# A Tryptophan on a Helix: Designing a Binder for a DUF2383 Protein

A tryptophan dominates this site. It sits on a target helix with leucine, alanine and histidine close by, a broad aromatic surface that a binder can cover with side chains of its own. Acidic and basic residues surround that patch, so charge matters here as well as hydrophobic cover. The target is a DUF2383 domain-containing protein from Cytophagales, and the binder is a 90-residue minibinder. All structures and outcomes here are computed: each result is a predicted change in binding, not a measured one.

Target: MNVKETRGEVLDQLNKLLTSAHDAEKGYQEAAENVKDAELKSLFLAQSRERAEFGQELDREIRALGGDPEGGTSLASDLHRAWINIKSAVSGSTDKAVAEECQRGDAEALDEYRDVLEQTDIAASTRELLLRQKSKVESAHATMGRLALVV

Starting binder: ERWFRFRPAERRRFRRSMGRDLPPEAQEPYERFMAALGEPFPVRDARELVRAARARDAEELRRLRERFAAEGMPMLAALAELFELAIRLL

The two are predicted to dock like this:
């Protein structure tokens, strides 16, 4: 594997994580709109802001490597959120259901981080950034699981 | 025109989140959507579907459903039908 192909693969993977951060930012913003509990709303808004910060960090990393950051969210996430919003309008939602959906979204994000971090050709500073972001997503995933258990 | 396929993780998320407590009318289009979930689709058409769903435009969703069926895009047609049905329950 030569250096040019390796950098292109790393940039593609970083852009997947950037899209995942945008998906999570929007996902938590919409979750905050759907919950009734004020403390949950505040927590979800804080998570949304943190994912926006992850996106900014990834954008800078991609640019530093000479790449062009991808904008926007994924089609799958857009369709999924549209469905959840309509279903919530029809039948309502529970704070438990909202937290469970956030947990599922974070599980998907963690899969993406794991796939990128399994590559051996990532620079140490990039790896450290991704490990820090992954750790915060792991904490959020665990928190959403615990909240879904509390009625 | 760019064509996409949902990733395995994305397909798993759809399966876990969409099928619970569907009204009887939605069961058949839901099954068609799930059966076609792994098929590729044009990105532009999917974006039109997202816009119509966000606007809660039942008439545009009906038009998209008919077009997607006629053009041989069963996943998008089934999804448009699901959105159309749900919006009509509002």
């Amino acid at each position: 594997m030569n250096v040019k192909e390796t950098r292109g693969e790393v940039l593609d993977q970083l852009n997947k994580l950037l899209t995942s951060a945008h998906d999570a930012e929007k996902g938590y913003q919409e979750a905050a709109e759907n919950v009734k509990d004020a403390e949950l709303k505040s927590l979800f808004l804080a998570q949304s802001r943190e994912r926006a910060e992850f996106g900014q960090e990834l954008d800078r990393e991609i640019r530093a490597l000479g790449g062009d950051p991808e904008g926007g969210t994924s089609l799958a996430s857009d369709l999924h959120r549209a469905w959840i919003n309509i279903k919530s309008a029809v039948s309502g939602s529970t704070d438990k259901a909202v937290a469970e959906e956030c947990q599922r979204g974070d599980a998907e994000a963690l899969d993406e981080y794991r796939d990128v971090l399994e590559q051996t050709d990532i620079a140490a500073s990039t790896r450290e950034l991704l490990l820090r972001q992954k750790s915060k997503v792991e904490s959020a995933h665990a928190t959403m699981g615990r909240l879904a258990l509390v009625v | 025109e760019r064509w996409f396929r949902f990733r395995p993780a994305e397909r798993r998320r759809f399966r876990r989140s969409m099928g619970r407590d569907l009204p009887p009318e939605a069961q058949e289009p839901y099954e068609r959507f799930m059966a076609a979930l792994g098929e590729p689709f044009p990105v532009r058409d999917a974006r039109e579907l997202v816009r119509a769903a966000r606007a809660r435009d039942a008439e545009e969703l009906r038009r998209l459903r008919e077009r997607f069926a006629a053009e041989g895009m069963p996943m998008l047609a089934a999804l448009a039908e699901l959105f159309e049905l749900a919006i009509r329950l509002l």

The tryptophan is target W83. In the starting model, binder M18, L22, F83 and A86 pack against it. Binder F6 and F14 cover target A76, while V43, A46 and R47 on binder helix 3 lie against target L75. Arginines on the binder's first loop and helix 1 pair with target acids E101, E108, D111 and E112. Each round below tests a pair of mutations on the incumbent, the best design so far.

## The first loop and the start of helix 1

The first round makes F6W and L82F. F6, in the binder's first loop, packs on target A76 and L79; L82, on helix 5, only grazes target W83. The double mutant ranks worse, and the incumbent stays. W6 keeps both of its predecessor's contacts and F82 now packs on W83, so the local contacts do not explain the drop.

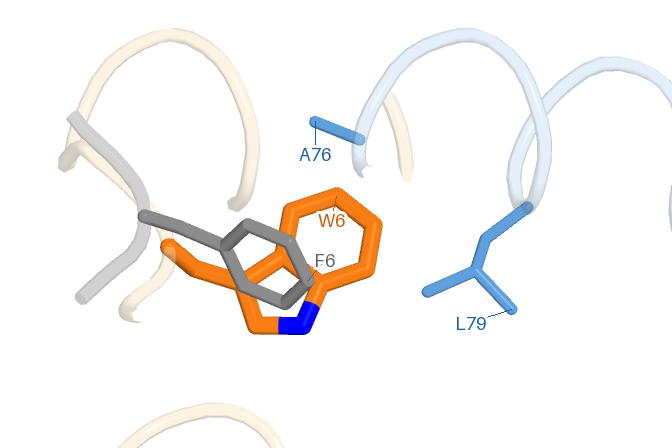
F6W in close-up beside target A76 and L79 (blue), with the old side chain in gray and the new one in orange. Each close-up shows one of several predicted models, with close polar atoms joined by dashes; the text counts only contacts that most of the models share.

Next come E10K and R47E. E10, on helix 1, packs on target A76 but lies near the like-charged E108. R47, on helix 3, packs on target L75, forms a salt bridge with D78 and hydrogen-bonds to the backbone of T73. Predicted affinity is essentially unchanged, so the incumbent stays. K10 gains a salt bridge with E108 and a hydrogen bond to S77, while E47 gives up the D78 bridge; the gain and the loss may roughly cancel.

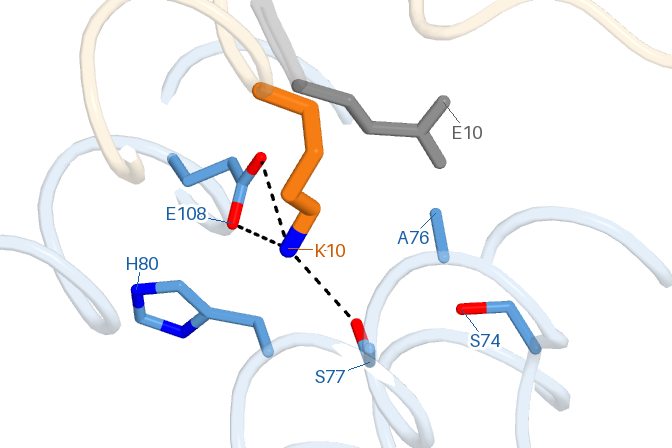
E10K in close-up, with target S74, A76, S77, H80 and E108.

## Helix 1 and helix 3 against the tryptophan helix

This round combines M18I with A53R. M18 packs on target W83, and A53, on helix 3, sits just within reach of target A82 and I86. The pair is expected to be a much weaker binder, and the incumbent holds. The whole pose shifts, and I18 leaves W83 for target K87. Losing cover on the tryptophan probably costs binding, though R53 changes at the same time.

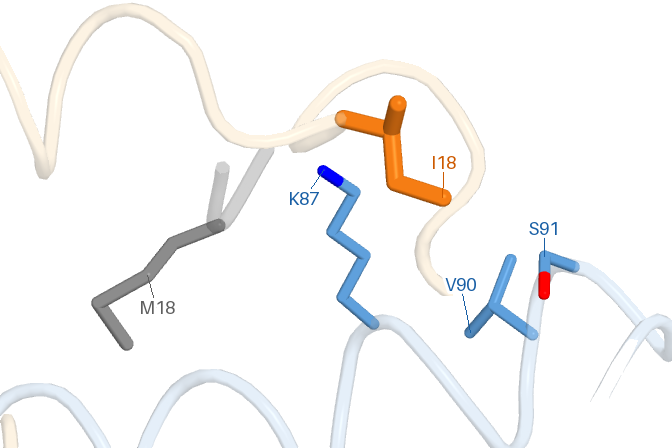
M18I in close-up, with the old binder laid onto the new pose and target K87, V90 and S91 shown.

L22F and L49V follow. L22 is a loop residue packed on target W83, and L49, on helix 3, packs on target L79. The result is a near tie, and the incumbent stays. F22 still covers W83. The smaller V49 keeps no steady contact, but binder F14 now reaches target L79, which may make up for it.

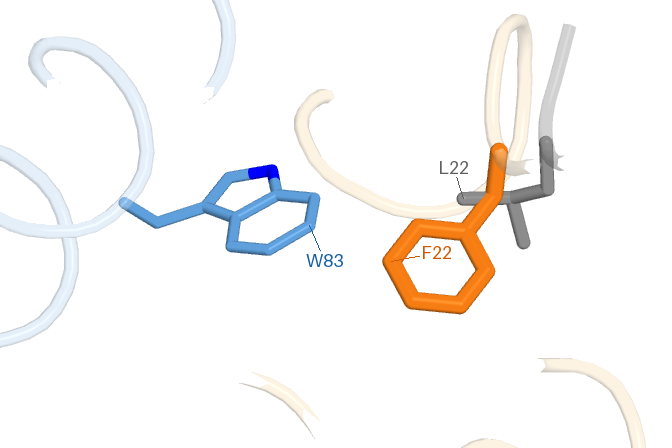
L22F in close-up against target W83.

M18K and V43W return to helix 1 and helix 3, where M18 covers target W83 and V43 packs on target L75. Together they are predicted to bind far worse, so neither is kept. W43 still packs on L75, but K18 keeps only a hydrogen bond from its backbone to target K87. A charged lysine is a poor substitute for a hydrophobic side chain beside tryptophan, which is a likely part of the cost.

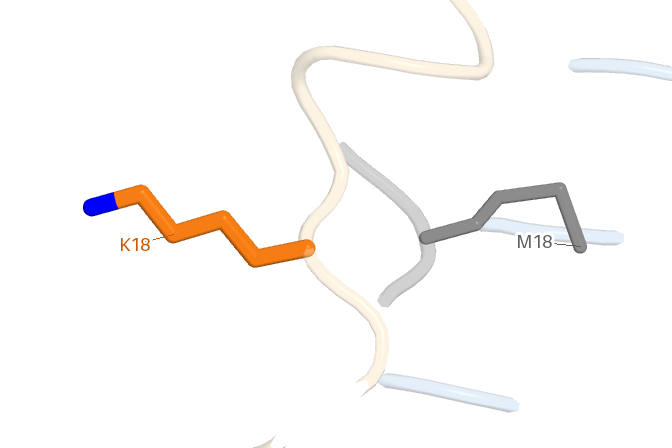
M18K in close-up, with the old binder laid onto the new pose and no target residue near enough to be drawn.

V43M and A53F test the same helix 3 face: V43 on target L75, A53 close to A82 and I86. The pair ranks far worse, and the incumbent survives. M43 holds on to L75 and F53 packs on A82 and N85, yet the pose shifts again. A large ring where alanine sat may be hard to fit without moving the binder.

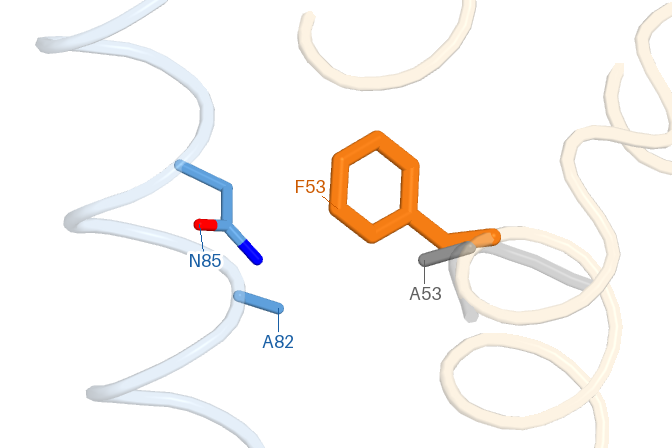
A53F in close-up, with the old binder laid onto the new pose and target A82 and N85 shown.

## The C-terminal end and helix 1 revisited

E66R and L90A come next. E66, on helix 4, has no steady target contact, whereas L90, at the binder's C-terminus, packs on target A89 and V90. This version is predicted to bind worse and is dropped. R66 touches nothing either, while A90 keeps V90 but loses A89. The smaller side chain probably buries less hydrophobic surface.

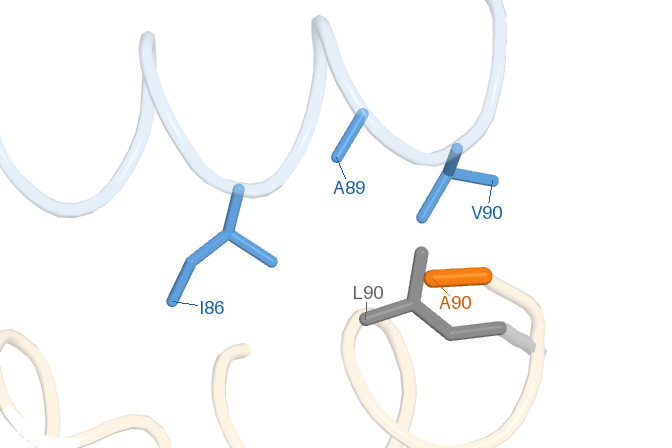
L90A in close-up, with target I86, A89 and V90.

F14Y is paired with A53K. F14 packs on target A76 and H80, and A53 is the small residue near A82 and I86. Predicted affinity falls steeply, leaving the incumbent in place. Y14 trades A76 for W83, and K53 even gains a salt bridge with target E30, but the pose shifts and the salt bridge between binder R7 and target E112 is lost. As with the other large side chains tried at 53, bulk may outweigh the new contacts.

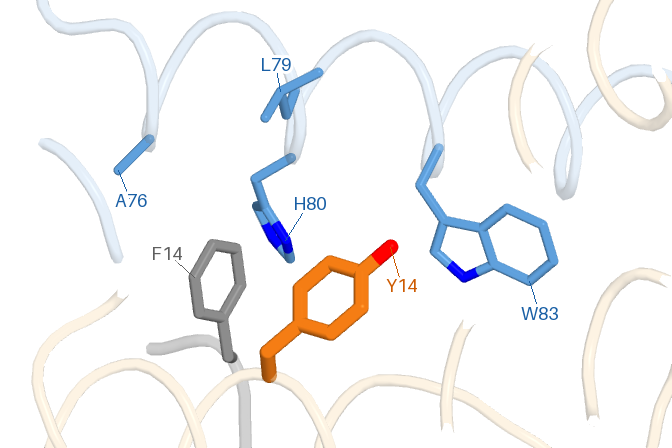
F14Y in close-up, with target A76, L79, H80 and W83.

L49M and L90K alter two leucines, one packed on target L79 and the other on A89 and V90. The double mutant is expected to be a weaker binder, and the incumbent stays. M49 keeps only a slight touch on L79, and K90 makes no steady contact. A charged lysine suits this hydrophobic end poorly, which may explain part of the loss.

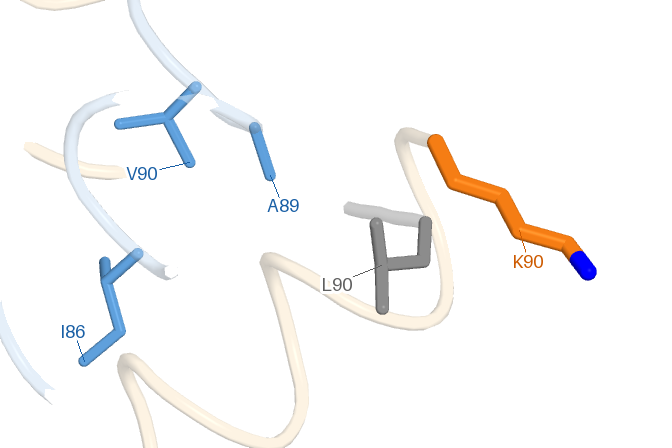
L90K in close-up, with target I86, A89 and V90.

E10A and L82E go in together. E10 packs on target A76 near E108, and L82 skims target W83. The pair ranks worse and is set aside. A10 has no steady contact, although E82 does pack on W83. Salt bridges from binder R7, R12 and R13 to target E112, D111 and E101 also disappear, and that lost charge pairing is a plausible reason.

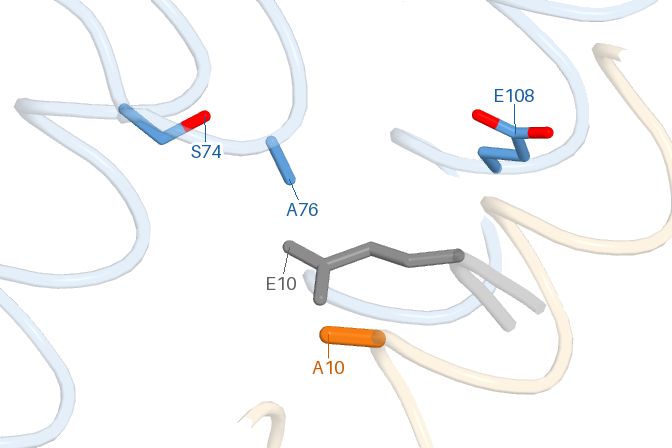
E10A in close-up, with target S74, A76 and E108.

F4Y and M18F are next. F4, in the first loop, makes no steady target contact, while M18 packs on target W83. The pair is predicted to improve binding and becomes the incumbent. Y4 still touches nothing steadily. F18 packs on target L79, H80 and W83, and its backbone hydrogen-bonds to W83. The wider aromatic contact is the likelier source of the gain, though no round tests M18F alone.

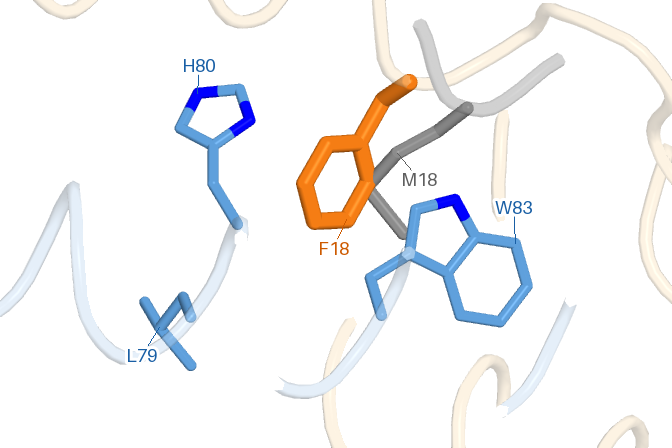
M18F in close-up, with target L79, H80 and W83.

## Helix 3, helix 5 and the far side of helix 1

P29A and V50I build on that design. P29, on helix 2, has no steady target contact; V50, on helix 3, packs on target D78 and L79. Again the pair ranks better, and it is carried forward as the new incumbent. A29 remains clear of the target, while I50 keeps both old contacts and adds L75. The slightly larger hydrophobic side chain probably fills the site better, but P29A cannot be ruled out as a contributor.

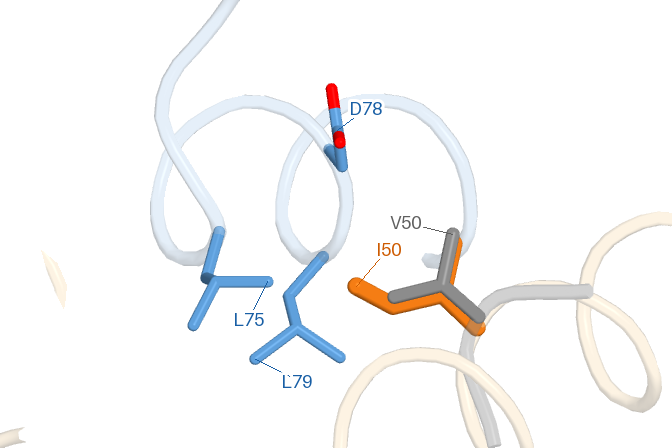
V50I in close-up, with target L75, D78 and L79.

R15E and A86M follow. R15, on helix 1, has no steady target contact, and A86, on helix 5, packs on target W83. They are predicted to impair binding, so the incumbent stays. M86 holds W83 and adds K87 and V90, while E15 touches nothing. More contact does not bring a better ranking here, and the contacts do not say why.

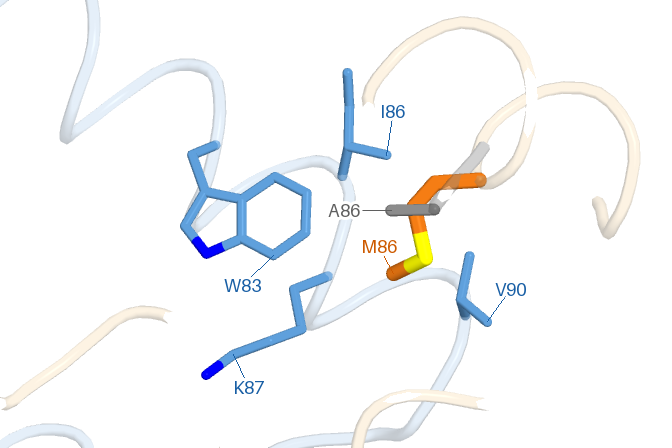
A86M in close-up, with target W83, I86, K87 and V90.

E25G and L89R change two residues, on helices 2 and 5, that make no steady target contact. The ranking barely moves, and the incumbent is kept. R89 now packs on target V90, but binder L22 loses W83, a trade that may leave the balance even.

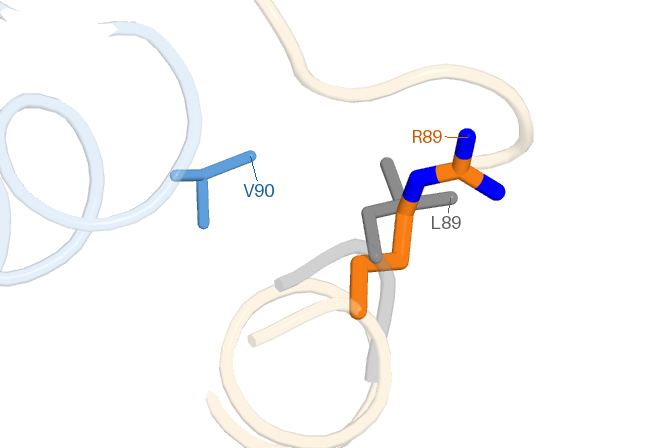
L89R in close-up beside target V90.

F41A and R54Y are made together. F41, a loop residue, packs on target L75; R54, on helix 3, forms a salt bridge with E30 and lies near the like-charged R81. The double mutant ranks worse and is rejected. Y54 hydrogen-bonds to E30 and packs on E30, R81, A82 and N85, but A41 loses L75 altogether. That lost hydrophobic contact may outweigh what Y54 gains.

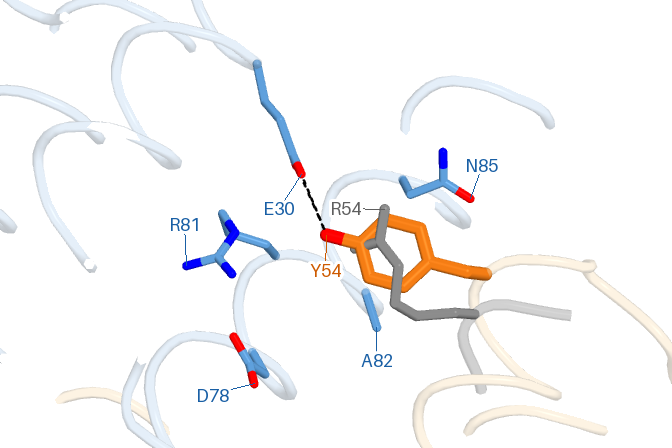
R54Y in close-up, with target E30, D78, R81, A82 and N85.

S17D and P74F share a round. S17, on helix 1, hydrogen-bonds to target H80 and packs on R104; P74, on helix 5, has no steady target contact. Predicted binding is worse, so the incumbent stands. F74 touches nothing. D17 keeps H80 and gains a salt bridge with R104, but it also sits near the like-charged E101, which may offset the benefit.

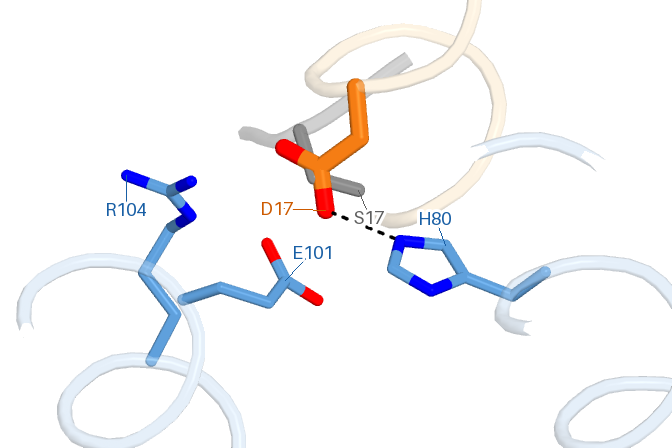
S17D in close-up, with target H80, E101 and R104.

## The whole interface

The best design overall carries F4Y, M18F, P29A and V50I, and it ranks far better than the starting binder.

Final binder: ERWYRFRPAERRRFRRSFGRDLPPEAQEAYERFMAALGEPFPVRDARELIRAARARDAEELRRLRERFAAEGMPMLAALAELFELAIRLL

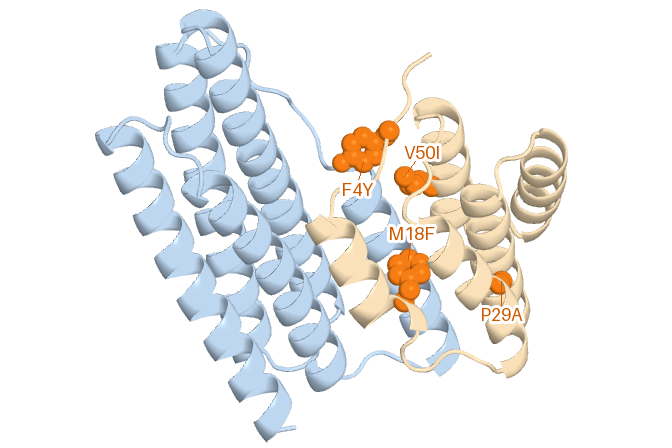
The whole final complex, with the target in pale blue, the binder in pale orange and the side chains that differ from the start as orange spheres.

## What this target wants from a binder

The predictions favor a broad aromatic side chain at position 18, lying against target W83. Phenylalanine there appears in an improved pair, while isoleucine and lysine appear in much weaker ones, though each had a partner mutation. Position 22 also serves W83, and leucine or phenylalanine seems acceptable there.

On helix 3, position 50 favors isoleucine against target L75, D78 and L79, and position 53 is best left as alanine: arginine, phenylalanine and lysine all coincide with shifted poses and far worse rankings. Leucine looks preferable at position 90, beside target A89 and V90, since both alanine and lysine accompany losses. Keeping F41 on target L75 also looks prudent, though its one test was shared with R54Y.

Around this core, the predictions favor basic side chains facing target E108, D111 and E112, as R13, R12 and R7 do in the final model. New contacts alone are a poor guide: A53K and S17D each add a salt bridge, and A86M adds packing, yet all three belong to pairs that rank lower. What to avoid, then, is bulk at position 53, charge at positions 18 and 90, and trust in any single new contact without a look at the whole pose.